Client: The target is an antibiotic biosynthesis monooxygenase domain protein from Deinococcus.

Target sequence: MSPINLFATLTPAPGQADALRAGLLVIAPYSRQENGCERYELLESGGDDTLRFHVIERFTDEAALQAHGDSDHFRAFSARFGEWLVGPPEVIQARDLPA

Starting minibinder: SPGLRALRRLYEAIAALPDPGSPRARRLMRRFARVQKAVAASPNGRRRLYDLSLALRREAREPHPPDEAVRRRIILGKLMGPAFIV

Consultant: Every structure and binding outcome here is a prediction, with no experimental measurement behind it.

Client: Binder loop residue Ile85 rests against target Leu65, Gly69 and Phe74. Is Ile85Pro predicted to weaken the interaction?

Consultant: Yes, the predicted interaction weakens, and no reliable pose emerges. Proline probably covers less of that patch and constrains the loop's backbone.

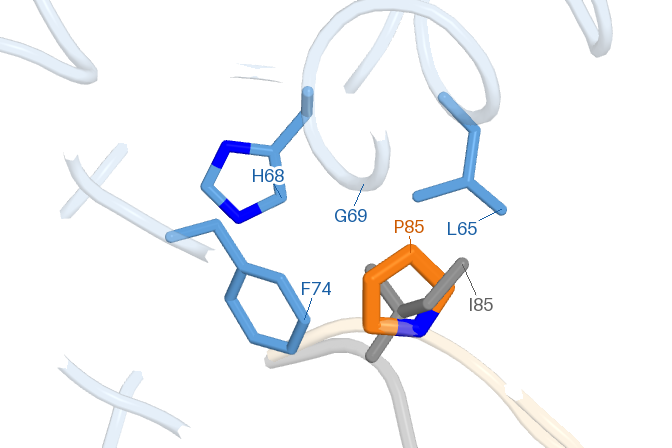
Ile85Pro, with the old side chain gray, the new one orange, and target Leu65, His68, Gly69 and Phe74 blue. In every panel, a dashed line is a polar contact in that particular model; only those that persist from model to model count as bonds in the text.

Client: Lys78, in binder helix 4, has no stable target contact. Would Lys78Arg be expected to raise or lower binding?

Consultant: Raise it, most likely, so this variant becomes the incumbent, the design to build on. Arg78 only grazes target Ala79, while binder Arg73 gains contact with target Gly82, so the benefit may be indirect.

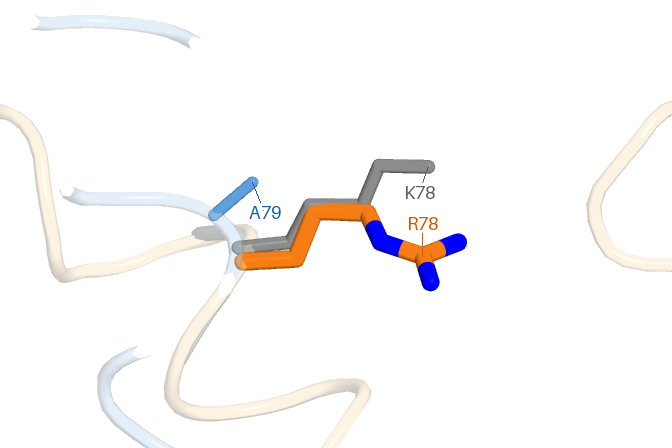
Lys78Arg beside target Ala79.

Client: Tyr50, in binder helix 3, lies against target Pro88 and Glu90. Is Tyr50Arg likely to hurt the interaction?

Consultant: Yes, it likely does, and the binder's placement becomes uncertain. A flexible, charged chain seems a poor substitute for tyrosine's ring, even with a glutamate nearby.

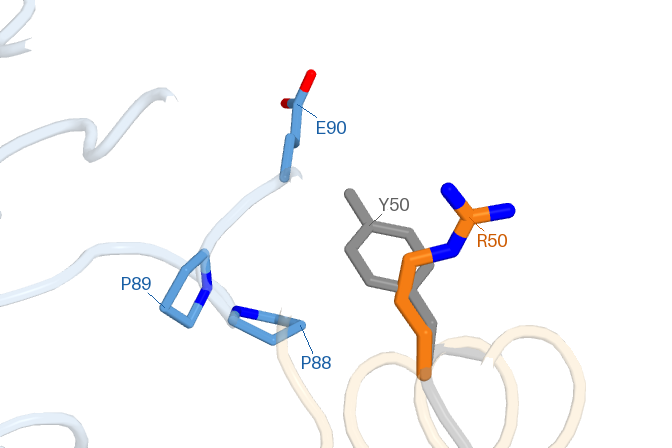
Tyr50Arg overlaid on the earlier pose, with target Pro88, Pro89 and Glu90.

Client: In the incumbent, binder Ile85 touches target Gly69 and Phe74. Does Ile85Pro impair binding in this background?

Consultant: Yes, modelled binding is impaired, again without a dependable pose. Binder Arg78 apparently cannot make up for losing the isoleucine.

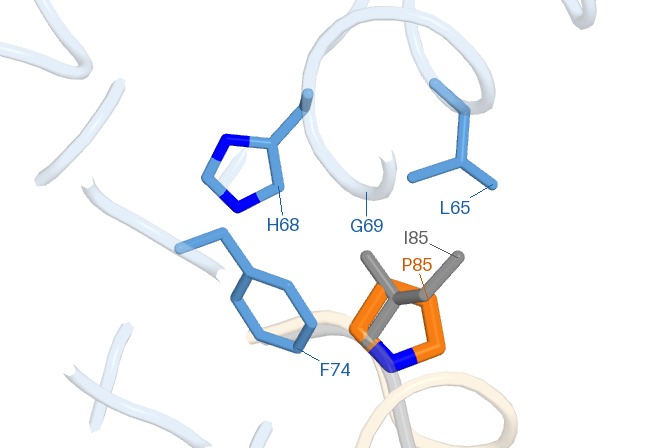
Ile85Pro among target Leu65, His68, Gly69 and Phe74.

Client: At that same position, how does Ile85Tyr compare with the incumbent in predicted affinity?

Consultant: It falls short and cannot be placed with confidence. Tyrosine is larger and more polar; together with proline's result, this suggests the patch prefers a medium-sized aliphatic side chain.

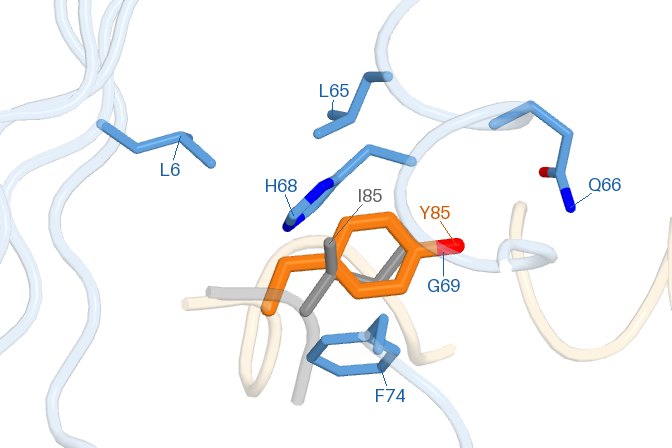
Ile85Tyr with target Leu6, Leu65, Gln66, His68, Gly69 and Phe74.

Client: True or false: Tyr50Val, replacing the binder ring that meets target Pro88 and Glu90, would favor binding.

Consultant: False; it is expected to disfavor binding, and no clear pose results. Valine is hydrophobic but probably too short to fill tyrosine's place, and its branching suits helices poorly.

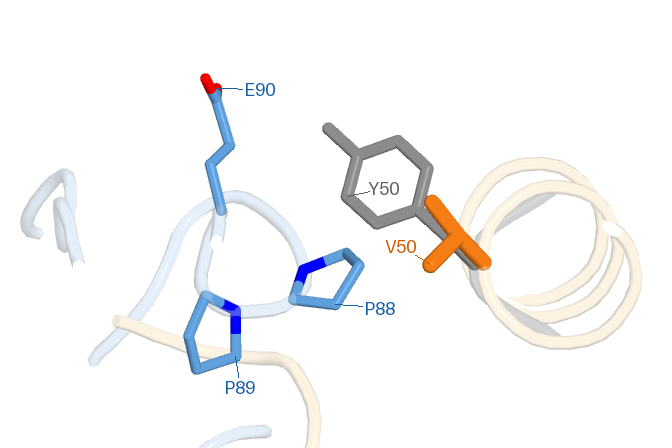
Tyr50Val overlaid on the earlier pose, with target Pro88, Pro89 and Glu90.

Client: Leu54, in binder helix 3, leans on target Pro88. Does Leu54Asn weaken the interaction?

Consultant: No, the predicted interaction tightens greatly, making this the incumbent. The pose shifts, and Asn54 hydrogen-bonds to the backbone of target Val91. Binder Arg46 gains a salt bridge to target Glu62 and contact with Leu65, and binder Arg47 meets target Gln93. Binder Tyr50 and Ser53 leave target Pro88, and Tyr50 also leaves Glu90. An amide can pair with exposed strand backbone as leucine cannot, which may anchor the new arrangement.

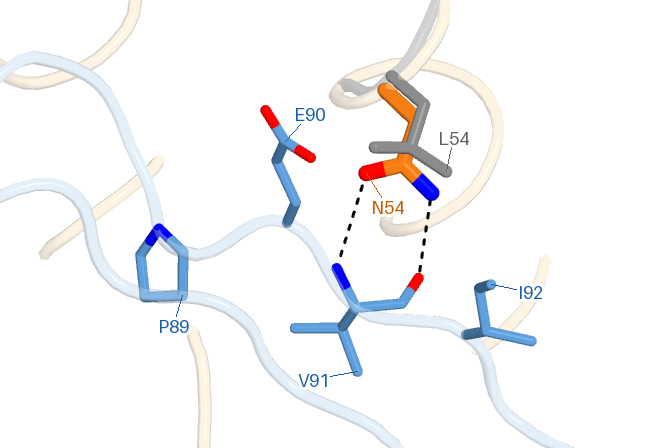
Leu54Asn, the old binder overlaid on the new pose, with target Pro89, Glu90, Val91 and Ile92.

Client: Arg73, in binder helix 4, now touches target Val86 and hydrogen-bonds to its backbone. Would Arg73His be expected to raise or lower binding?

Consultant: Raise it, most likely, and the mutation is kept. His73 still touches that valine but loses the hydrogen bond, so the contacts do not explain the gain.

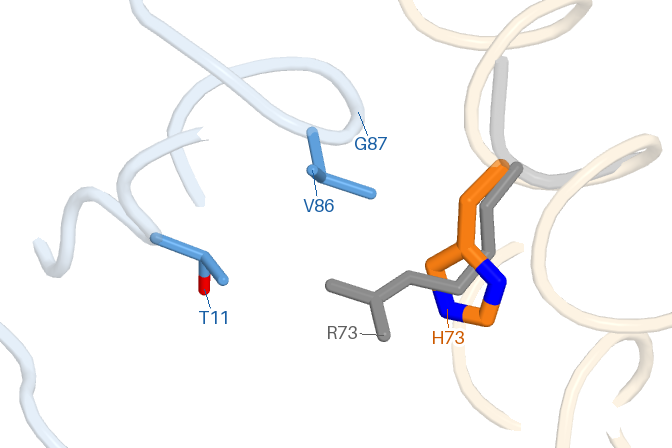
Arg73His near target Thr11, Val86 and Gly87.

Client: Gly81, in binder helix 4, just brushes target Phe81, Pro88 and Pro89. Is Gly81Ala likely to hurt the interaction?

Consultant: Yes, it likely hurts. Ala81 holds no lasting contact, although binder Met80, Phe84 and Ile85 pick up target Pro88, Val91 and His68, respectively. The added methyl may disturb a close fit, but the contacts leave the cause unclear.

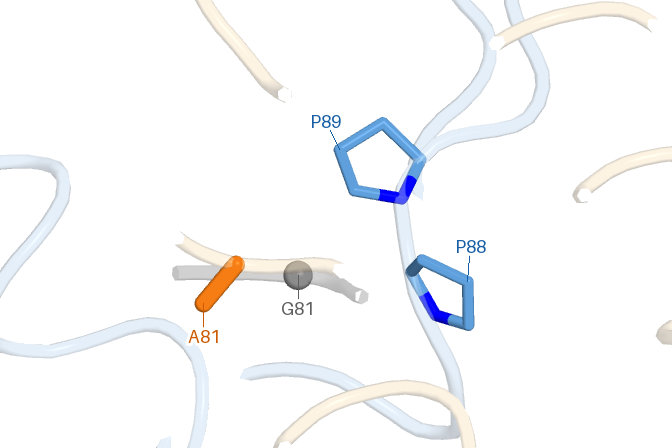
Gly81Ala beside target Pro88 and Pro89.

Client: Binder Tyr50 now sits against target Val91 and Gln93. Does Tyr50Arg impair binding here?

Consultant: Yes, predicted binding is severely impaired, with no trustworthy pose. Arginine probably cannot reproduce tyrosine's fit against the strand.

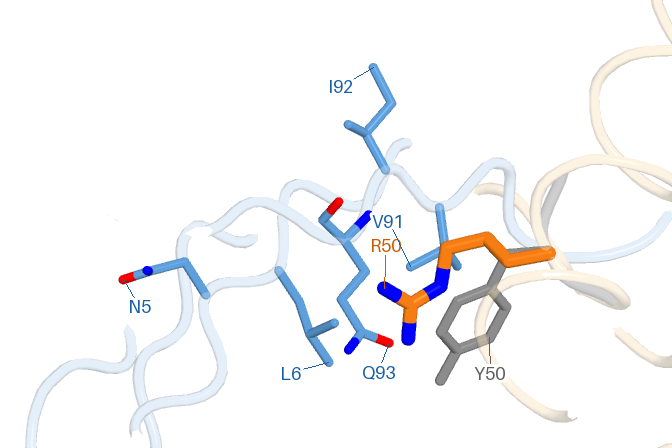
Tyr50Arg overlaid on the earlier pose, with target Asn5, Leu6, Val91, Ile92 and Gln93.

Client: Pro63, in binder helix 3, makes no consistent target contact. How does Pro63Asp compare with the incumbent in affinity?

Consultant: It is predicted to outperform the incumbent, and replaces it. Asp63 makes no consistent contact either, and binder His73 loses target Val86. The interface offers no explanation; aspartate might simply suit this arginine-rich helix better.

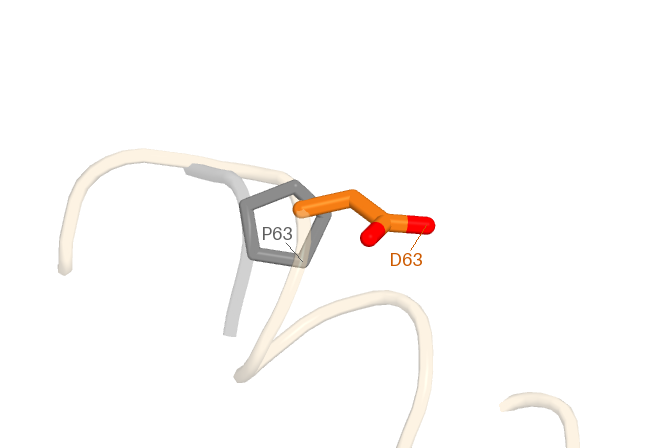
Pro63Asp, with no target residue close enough to draw.

Client: Binder Asn54 hydrogen-bonds to the backbone of target Val91. True or false: Asn54Ile would favor binding.

Consultant: False; it is expected to disfavor binding strongly. The binder shifts, placing Ile54 on target Gly82. Binder Arg46 gives up target Glu62, Leu65 and Gln66 for the backbone of Pro89. Like leucine, isoleucine has no side-chain hydrogen-bonding group, supporting the idea that the amide holds the favored pose.

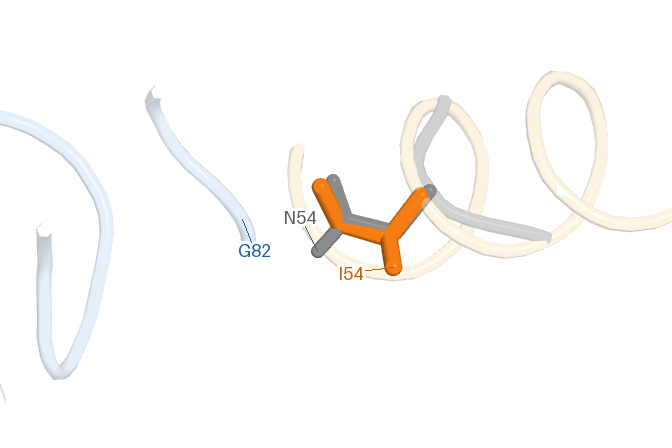
Asn54Ile, the old binder overlaid on the new pose, with target Gly82.

Client: Arg57, in binder helix 3, hydrogen-bonds to target Thr11 and the backbones of target Val86 and Pro88, and lies against Glu90 in a salt bridge. Does Arg57Asp weaken the interaction?

Consultant: Yes, the computed interaction weakens sharply. Asp57 finds no stable partner, the pose moves, and binder Arg46 again leaves target Glu62, Leu65 and Gln66. Aspartate is short, cannot donate those hydrogen bonds and probably repels target Glu90.

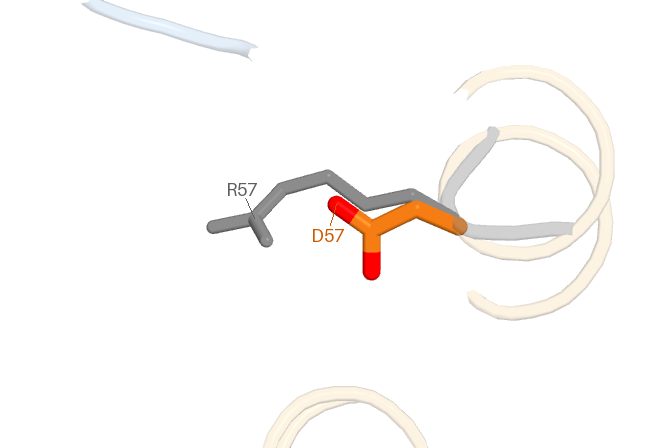
Arg57Asp, the old binder overlaid on the new pose, with no target residue close enough to draw.

Client: Would Tyr50Phe, at the binder's contact with target Val91 and Gln93, be expected to raise or lower binding?

Consultant: Lower it, most likely. In a shifted pose, Phe50 lies against target Phe81 and the stretch from Leu85 to Pro88, while binder Arg46 loses its salt bridge. Without its hydroxyl, the ring may prefer that more hydrophobic patch, at the cost of polar contacts elsewhere.

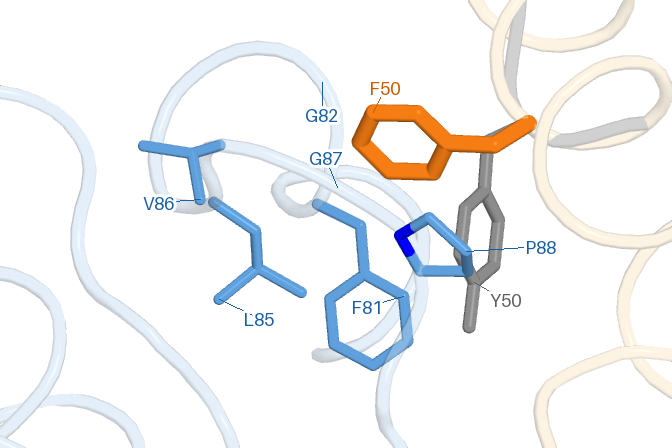
Tyr50Phe, the old binder overlaid on the new pose, with target Phe81, Gly82 and Leu85 through Pro88.

Client: Arg46, in binder helix 3, salt-bridges to target Glu62, touches Leu65 and hydrogen-bonds to Gln66. Is Arg46His likely to hurt the interaction?

Consultant: Yes, it likely does. His46 keeps target Leu65 and Gln66 but loses the salt bridge, presumably because histidine is shorter and mostly neutral. Binder Arg57 also loses its hydrogen bonds to target Thr11 and Val86.

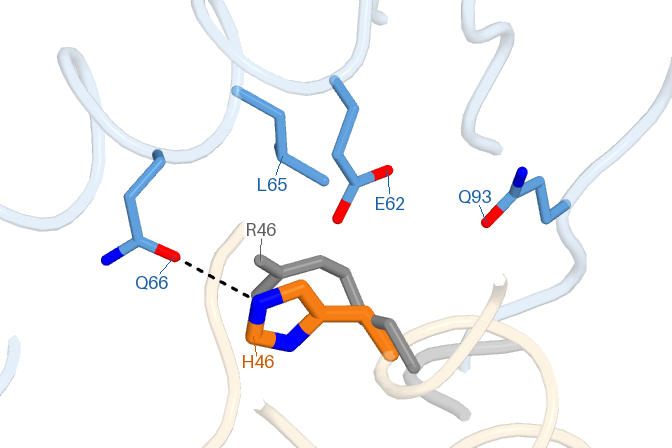
Arg46His with target Glu62, Leu65, Gln66 and Gln93.

Client: Binder Ile85 currently contacts target Leu65, Gly69 and Phe74. Does Ile85Pro impair binding in this incumbent?

Consultant: Yes, predicted binding is impaired. This time there is a pose, but Pro85 reaches only target Leu65, consistent with proline covering too little of the patch.

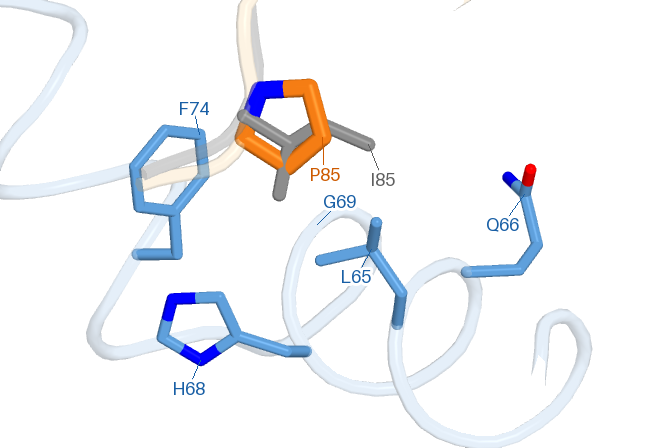
Ile85Pro with target Leu65, Gln66, His68, Gly69 and Phe74.

Client: Which design comes out best overall?

Consultant: The one carrying Leu54Asn/Pro63Asp/Arg73His/Lys78Arg. It is predicted to bind far better than the start, with a confidently modelled interface.

Its sequence: SPGLRALRRLYEAIAALPDPGSPRARRLMRRFARVQKAVAASPNGRRRLYDLSNALRREAREDHPPDEAVRRHIILGRLMGPAFIV

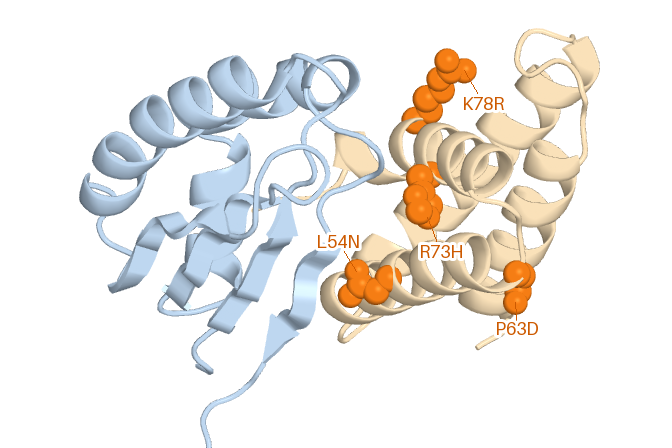
The whole final complex, target pale blue and binder pale orange, with side chains that differ from the start as orange spheres.

Client: What does this target want from a binder?

Consultant: The predictions favor polar anchors along binder helix 3. Asn54 offers an amide to the backbone of target Val91. Arg57 supplies a long, positive side chain for target Glu90 and the neighboring loop backbone, and Arg46 another for target Glu62. Between them, binder position 50 prefers tyrosine, hydroxyl included, against target Val91 and Gln93.

They also favor a hydrophobic binder tail, with Ile85 fitted against target Leu65, Gly69 and Phe74. Binder Phe84 covers target Pro88 and Pro89, while binder Val86 contacts target Ala8, Phe74 and Pro89 and makes backbone hydrogen bonds to Tyr40 and His68, though no variant tests those two binder positions. Binder Asp63, His73 and Arg78 help for less clear reasons.

In the binder, the predictions argue against leucine or isoleucine at 54, reversing the charge at 57, histidine at 46, alanine in place of Gly81, proline or tyrosine at 85, and arginine, valine or even phenylalanine at 50.